Interviewer: This site on the PadR N-terminal domain-containing transcription regulator from Bacillota mixes charged and polar side chains with exposed hydrophobic ones. A binder must cover the greasy parts without stranding polar groups away from water. How does a nanobody manage that?

The target sequence is: MDEKLRKTYLPMTETAFYILLSLIEPRHGYAIIENVAGMTKNRIKLGPGTIYGSLSKMSKDGLIQIIQEESNRKIYQITETGKEILHLEKTRIEELYRNTRGI

The starting nanobody is: QVQLQESGGGLVQPGGSLRLSCAASGFTFSKSAMYWVRQAPEKGLEWVSTIFIEPSYTYYKDSVKGRFTVSRDNAKNTLYLQMNSLKPEDAAQYYCAKLDERRYGGGLTLRAFDYRGQGTQVTVSS

Modelled complex:
Amino acid sequence: MDEKLRKTYLPMTETAFYILLSLIEPRHGYAIIENVAGMTKNRIKLGPGTIYGSLSKMSKDGLIQIIQEESNRKIYQITETGKEILHLEKTRIEELYRNTRGI
Amino acid sequence: QVQLQESGGGLVQPGGSLRLSCAASGFTFSKSAMYWVRQAPEKGLEWVSTIFIEPSYTYYKDSVKGRFTVSRDNAKNTLYLQMNSLKPEDAAQYYCAKLDERRYGGGLTLRAFDYRGQGTQVTVSS
């Protein structure tokens, strides 16, 4: 794993985390917004500008890719690099959780 | 040099089954996500299935979910697609594919699949 990617994405913002997590399955942009809202019970509602900025950056950094273009929309999916980042973040969250035991 | 070779296509009746194989060489197969894609006449290339380096992580286009199963045998450098309950709309040239994840993209730029084989024809007719 490129150490620059670790510094850029760990710890992840909550927005980046849920976008990346929602892209384990292929999705177009609107479906990502709906899935993140569903997973967080509407706590996180992404705007179009925010989501496309995040998608552009993550794609440039190799965490996601466009796997198909249909008419007026692009279908994205997480890459193996993105899955590795997501796993590292999961490990960090698990450590945080363990350290809160007894609260 | 990446080489991918599909086989197992053929003519089948609606409701029938086929098993496609893809022999891979020229790269570390076990460290690459693999894809099945297809192309019907007058249609663009259509994503069908993804399998990640952990073989239990499999994903499918909605129209084939529950009917198609992708799998891999890393010891044999072979990718498979088991196709059950075939429908006329599944008729296409089927390709296995890989992307070169070490190439950095330009944001939201559409990327074609970087490598694919010559394909194998699946025909479904009554």

Designer: It begins by laying its three CDR loops and some framework across the target's strands and neighboring helices. Every structure and binding effect here is computed, not measured. Numbering is sequential along each chain, with no antibody scheme, and each mutant is compared with the incumbent, the best design so far.

Interviewer: Take Phe52Leu in CDR2, where the phenylalanine lies against the target's Gln77, Ile78, Glu80 and Lys83.

Designer: It is predicted to diminish binding greatly, and no reliable pose emerges. Leucine is hydrophobic too, but probably lacks the breadth to span this patch as a flat ring does.

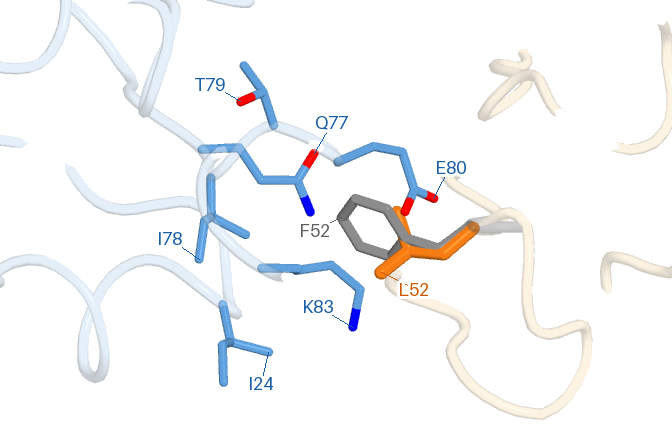
Phe52Leu is overlaid on the earlier pose near target Gln77, Ile78, Glu80 and Lys83, with the old side chain gray, the new one orange and the target's residues blue. Throughout, dashed lines are the polar contacts of just the one model drawn; some don't hold up in repeat predictions, and the text doesn't count them.

Interviewer: What about Ala112Ile in CDR3? The alanine has no consistent contact with the target.

Designer: The predicted effect is positive, and this mutant becomes the incumbent. Ile112 reaches the target's Ile67, so the larger side chain plausibly buries hydrophobic surface that a methyl group cannot cover.

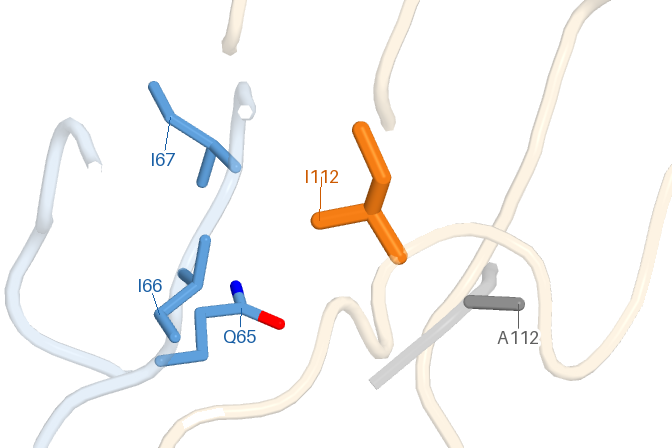
Ala112Ile appears beside target Gln65, Ile66 and Ile67, with the old binder overlaid on the new pose.

Interviewer: Tyr104Arg and Leu110Gly come together in CDR3. The tyrosine touches the target's Leu5 and Asp61, and the leucine its Ile66 and Ile67.

Designer: Predicted binding is about unchanged, so neither is kept. Arg104 forms a salt bridge with target Asp2 and a hydrogen bond to the backbone of Asp61, while Gly110 only grazes target Ile66 and Glu69. A polar gain may offset lost packing, but this pair cannot separate the two.

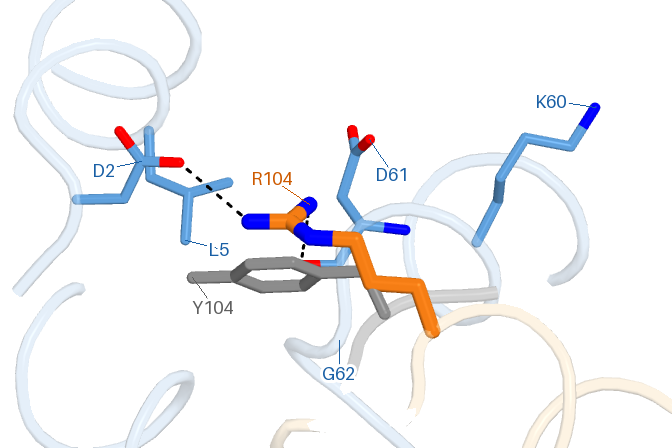
Tyr104Arg is shown with target Asp2, Leu5 and Asp61.

Interviewer: How does Tyr59Ile fare? This CDR2 tyrosine rests on the target loop at Ile24 and Glu25.

Designer: It is predicted to diminish binding. Ile59 meets target Pro26 instead, and the shorter, branched side chain probably covers the loop less well than the ring.

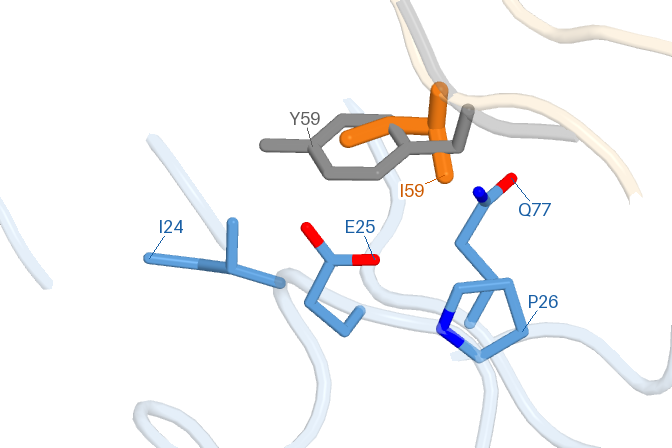
Tyr59Ile is shown beside target Ile24, Glu25 and Pro26.

Interviewer: And Tyr35Pro in CDR1, where the tyrosine hydrogen-bonds to the target's Gln65?

Designer: The predicted effect is strongly negative, with no trustworthy placement of the binder. Proline cannot make that bond, and it also removes a backbone NH and restricts the chain's shape. The cost could lie in the nanobody's fold as much as in the contact.

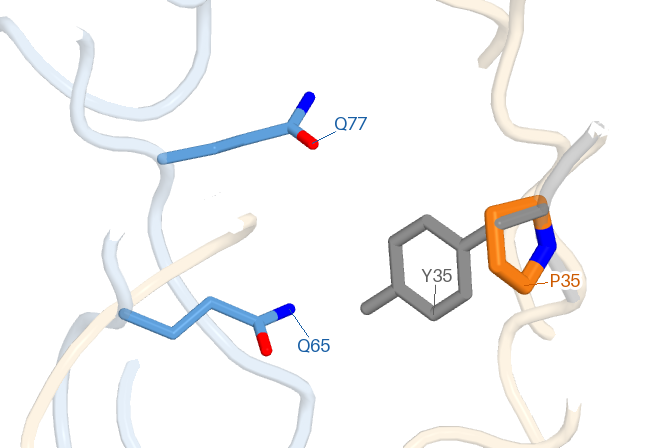
Tyr35Pro is overlaid on the earlier pose near target Gln65 and Gln77.

Interviewer: Consider Glu101Ala in CDR3. The glutamate lies against target Glu80 and hydrogen-bonds to the backbone of Glu80 and Thr81, and to the Thr81 side chain.

Designer: This is predicted to diminish binding sharply, and the pose becomes uncertain. Those target residues sit at the start of a helix, where free backbone NH groups typically welcome a carboxylate. Alanine has no side-chain acceptor, so it likely removes an anchor.

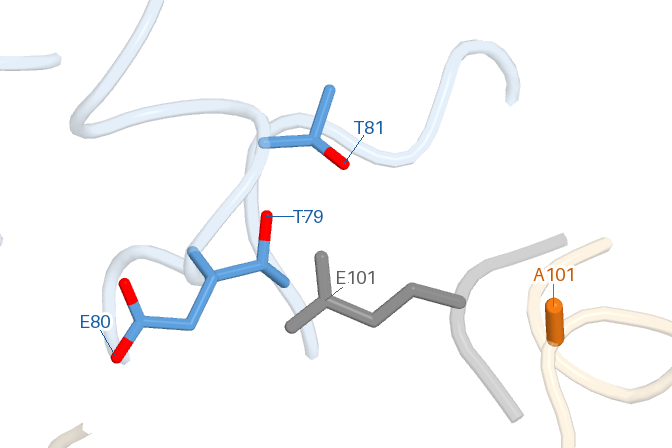
Glu101Ala is overlaid on the earlier pose beside target Thr79, Glu80 and Thr81.

Interviewer: What does Phe52Met do in place of the ring spanning target Gln77, Ile78, Glu80 and Lys83?

Designer: Its predicted effect is negative. Met52 keeps contact with target Glu80 and Lys83 but loses Gln77 and Ile78. Its flexible length may serve better than leucine's fork, yet neither seems to replace the aromatic face.

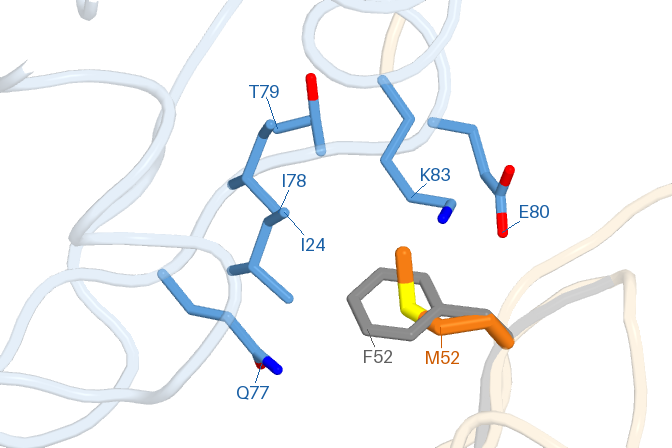
Phe52Met is shown among target Gln77, Ile78, Glu80 and Lys83.

Interviewer: And Tyr59Met, replacing the ring that covers target Ile24 and Glu25?

Designer: The predicted effect is large and negative. There is no dependable pose to read contacts from, but a flexible chain may be a poor substitute for a rigid surface against this loop.

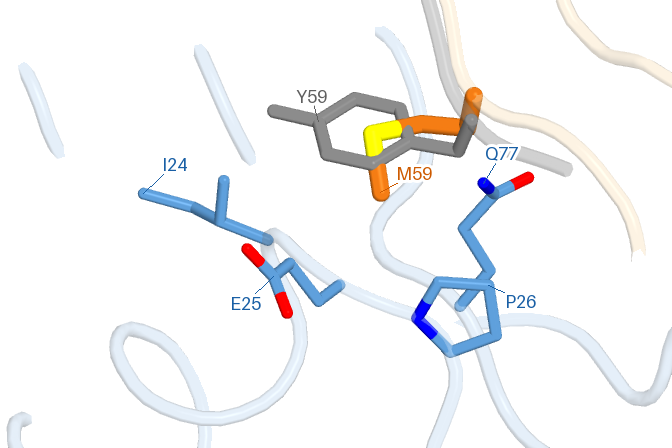
Tyr59Met appears with target Ile24, Glu25 and Pro26.

Interviewer: Leu110Ile swaps isomers where the leucine contacts target Ile66 and Ile67. What follows?

Designer: It is predicted to diminish binding. Ile110 lies against target Glu69 instead, and the binder's Tyr104 picks up target Lys60. Branching nearer the backbone may steer the side chain off the hydrophobic pair.

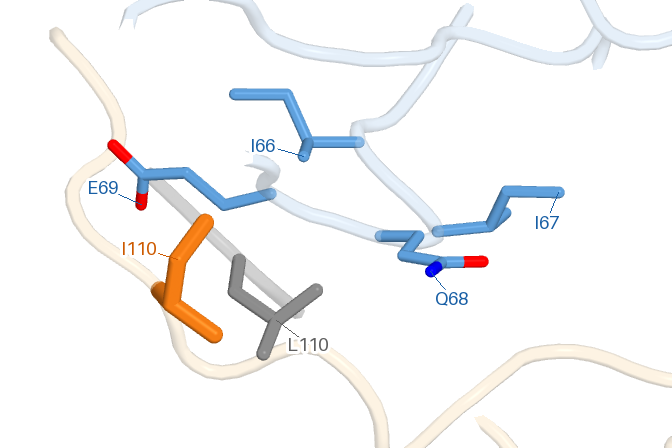
Leu110Ile is shown along target Ile66, Ile67, Gln68 and Glu69.

Interviewer: What of Tyr59Arg, where the tyrosine meets target Ile24 and Glu25?

Designer: The mutation is predicted to diminish binding severely, leaving no credible pose. A nearby glutamate does not guarantee a salt bridge, and this position appears to depend more on shape than on opposite charge.

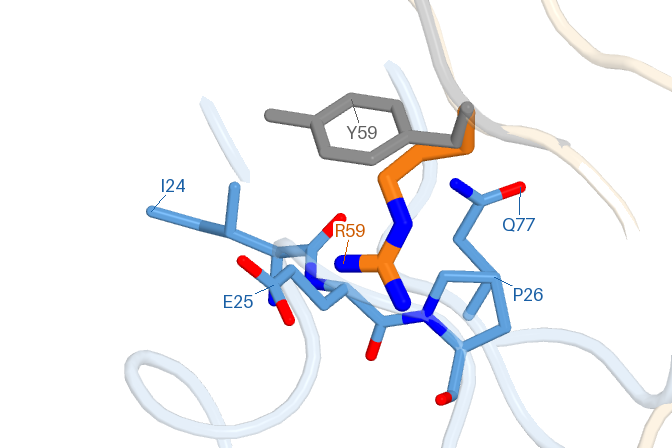
Tyr59Arg is overlaid on the earlier pose by target Ile24, Glu25 and Pro26.

Interviewer: Leu110Val shortens the side chain that touches target Ile66 and Ile67. How does it compare?

Designer: The predicted effect is roughly neutral, and leucine stays. Val110 has no steady target contact, but backbone-to-backbone hydrogen bonds appear from binder Gly105 to target Ser59 and from binder Leu108 to target Ile66. The loop may compensate by settling differently, which would explain why valine escapes isoleucine's penalty despite similar branching.

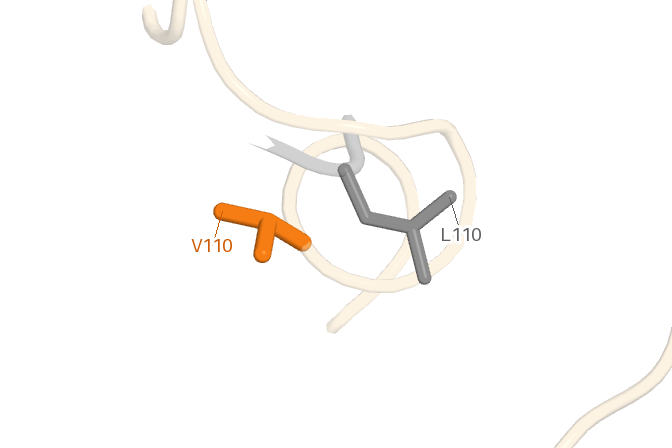
Leu110Val is shown with the old binder overlaid on the new pose and no target residue near enough to draw.

Interviewer: Then Leu108Trp in CDR3, where the leucine leans on the target's Ser56?

Designer: The predicted effect is negative. Trp108 only brushes target Ser56 and Ile66. The bulky indole probably cannot settle between helix and strand, so its extra surface goes unused.

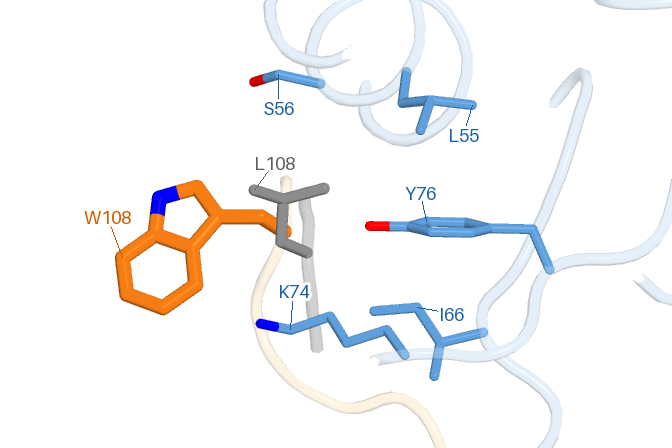
Leu108Trp appears among target Leu55, Ser56, Ile66 and Tyr76.

Interviewer: Ile53Ala in CDR2 comes with Leu99Phe in CDR3. The isoleucine touches target Glu80 and hydrogen-bonds to it through its own backbone, while the leucine contacts target Gln65.

Designer: Together they are predicted to boost binding, and both join Ala112Ile in the incumbent. Ala53 keeps the backbone bond but gives up the packing, Phe99 still lies on target Gln65, and binder Tyr57 loses contact with target Lys83. These contacts do not explain the gain, and neither mutation can take the credit alone.

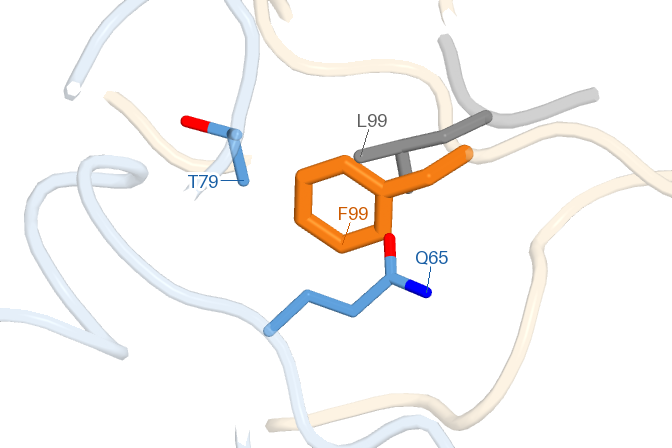
Leu99Phe is shown with target Gln65 and Thr79.

Interviewer: What about Tyr104Arg by itself? In this incumbent the tyrosine only skims target Lys60, Asp61 and Gly62.

Designer: It is predicted to boost binding and is carried forward. Arg104 forms a salt bridge with target Asp2 and rests against Asp61. The backbone of binder Gly107 gains a hydrogen bond to target Ser59, and binder Leu108 reaches target Tyr52 and Leu55. A long cation likely suits this acidic spot and helps seat the loop. That hints that Leu110Gly cancels a benefit in the earlier pair, though the backgrounds differ.

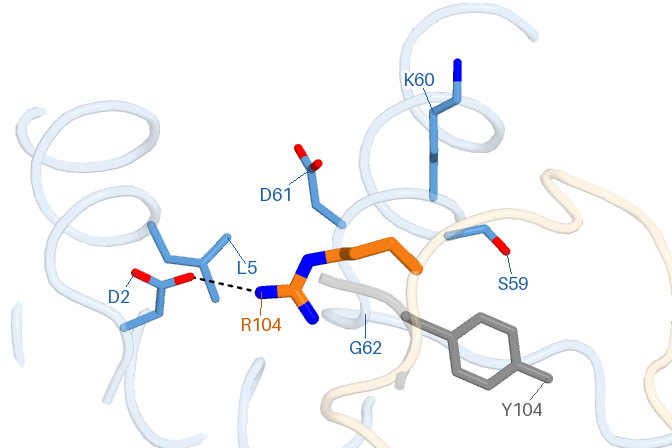
Tyr104Arg is shown near target Asp2, Ser59, Lys60 and Asp61.

Interviewer: Thr50Tyr in CDR2 is paired with Leu110Met. The threonine touches and hydrogen-bonds to target Gln77, and the leucine now contacts target Ile66, Ile67 and Glu69.

Designer: Their predicted effect is strongly negative, and the binder has no convincing pose. Tyrosine may be too large for the threonine's place, but the methionine could also contribute.

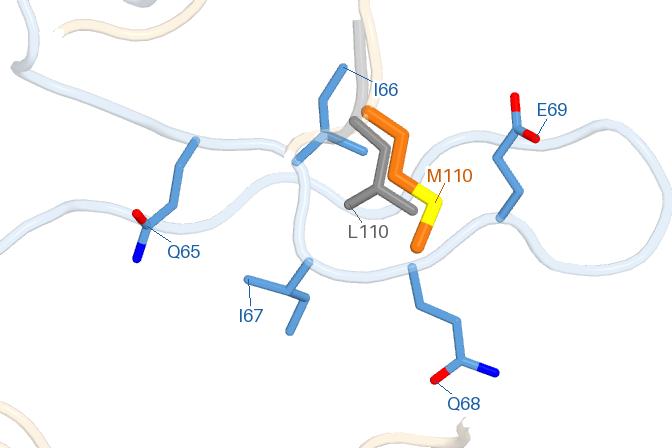
Leu110Met appears alongside target Ile66, Ile67 and Glu69.

Interviewer: And Thr50Arg alone, at that same contact with target Gln77?

Designer: It is predicted to diminish binding greatly, again without a reliable pose. Changing this position is therefore enough to upset the model. A small hydrogen-bonding side chain probably fits where a long one crowds the interface.

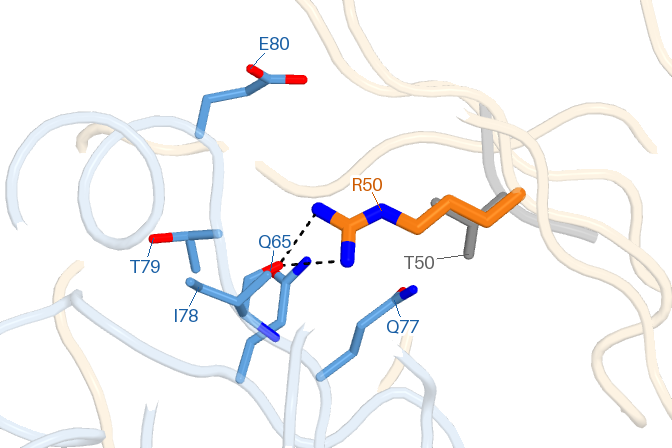
Thr50Arg is shown near target Gln65, Gln77 and Ile78.

Interviewer: How about Tyr59Leu, with the tyrosine now covering target Ile24, Glu25 and Pro26?

Designer: Here the predicted effect is negative. Leu59 touches target Glu25, Pro26 and Gln77 but misses Ile24, and binder Leu110 loses target Ile66. Taken with isoleucine, methionine and arginine, this suggests that the loop prefers tyrosine's reach and flat shape.

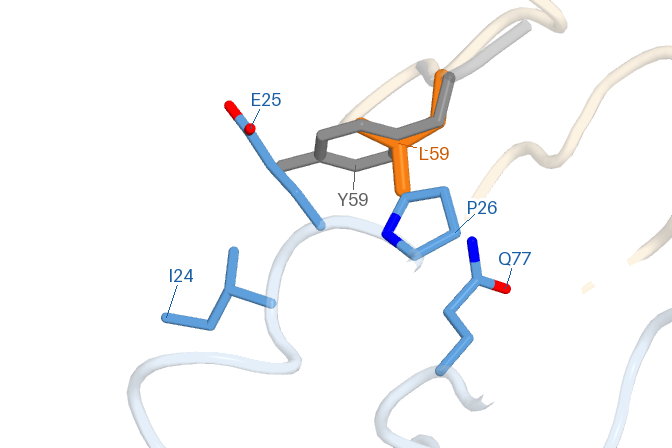
Tyr59Leu is shown with target Ile24, Glu25, Pro26 and Gln77.

Interviewer: What happens with Phe99Val, where the ring sits on target Gln65 and Thr79?

Designer: Predicted binding stays about level, and phenylalanine is retained. Val99 scarcely reaches target Gln65, so the ring's contacts seem dispensable. Ile53Ala may thus matter more in the earlier pair, although no mutant isolates it.

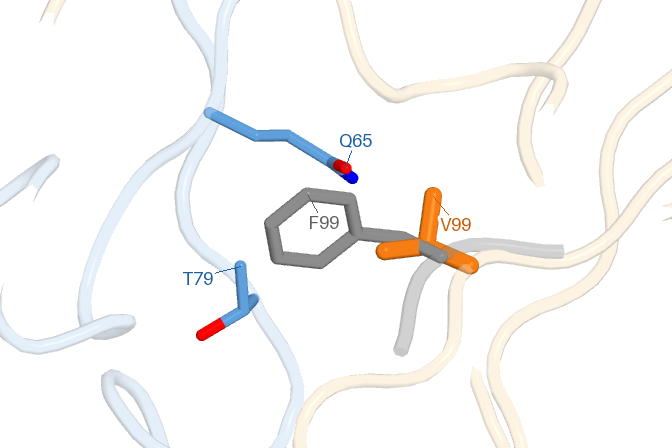
Phe99Val appears beside target Gln65 and Thr79.

Interviewer: Which design comes out best overall?

Designer: The one carrying Ile53Ala, Leu99Phe, Tyr104Arg and Ala112Ile. Together they are predicted to boost binding greatly over the start, and the interface is modelled with confidence.

Its sequence is: QVQLQESGGGLVQPGGSLRLSCAASGFTFSKSAMYWVRQAPEKGLEWVSTIFAEPSYTYYKDSVKGRFTVSRDNAKNTLYLQMNSLKPEDAAQYYCAKFDERRRGGGLTLRIFDYRGQGTQVTVSS

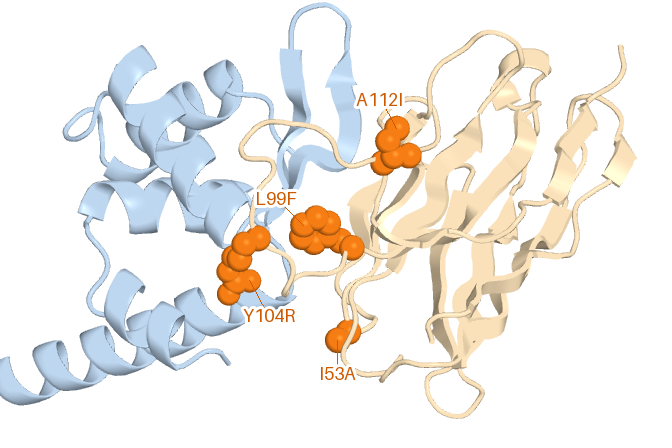
The whole final complex shows the target in pale blue and the binder in pale orange, with side chains that differ from the start as orange spheres.

Interviewer: So what does this target want from a binder?

Designer: The predictions favor aromatic rings at binder positions 52 and 59, with phenylalanine across target Gln77, Ile78, Glu80 and Lys83, and tyrosine over the loop from Ile24 to Pro26. They favor a small, polar Thr50 facing target Gln77, the Glu101 carboxylate at the start of the target helix, and Arg104 reaching target Asp2.

Hydrophobic side chains suit the area around target Ile67, which the binder covers with framework Trp47, Leu110 and Phe113. Isoleucine is favored over alanine at binder position 112, although its contact does not persist in the final model. Position 53 bonds through its backbone and can be small, while 99 tolerates valine.

The predictions argue against bulk at binder positions 50 and 108, proline at 35, removing the carboxylate at 101, and trading the rings at 52 and 59 for nonaromatic side chains, even hydrophobic ones.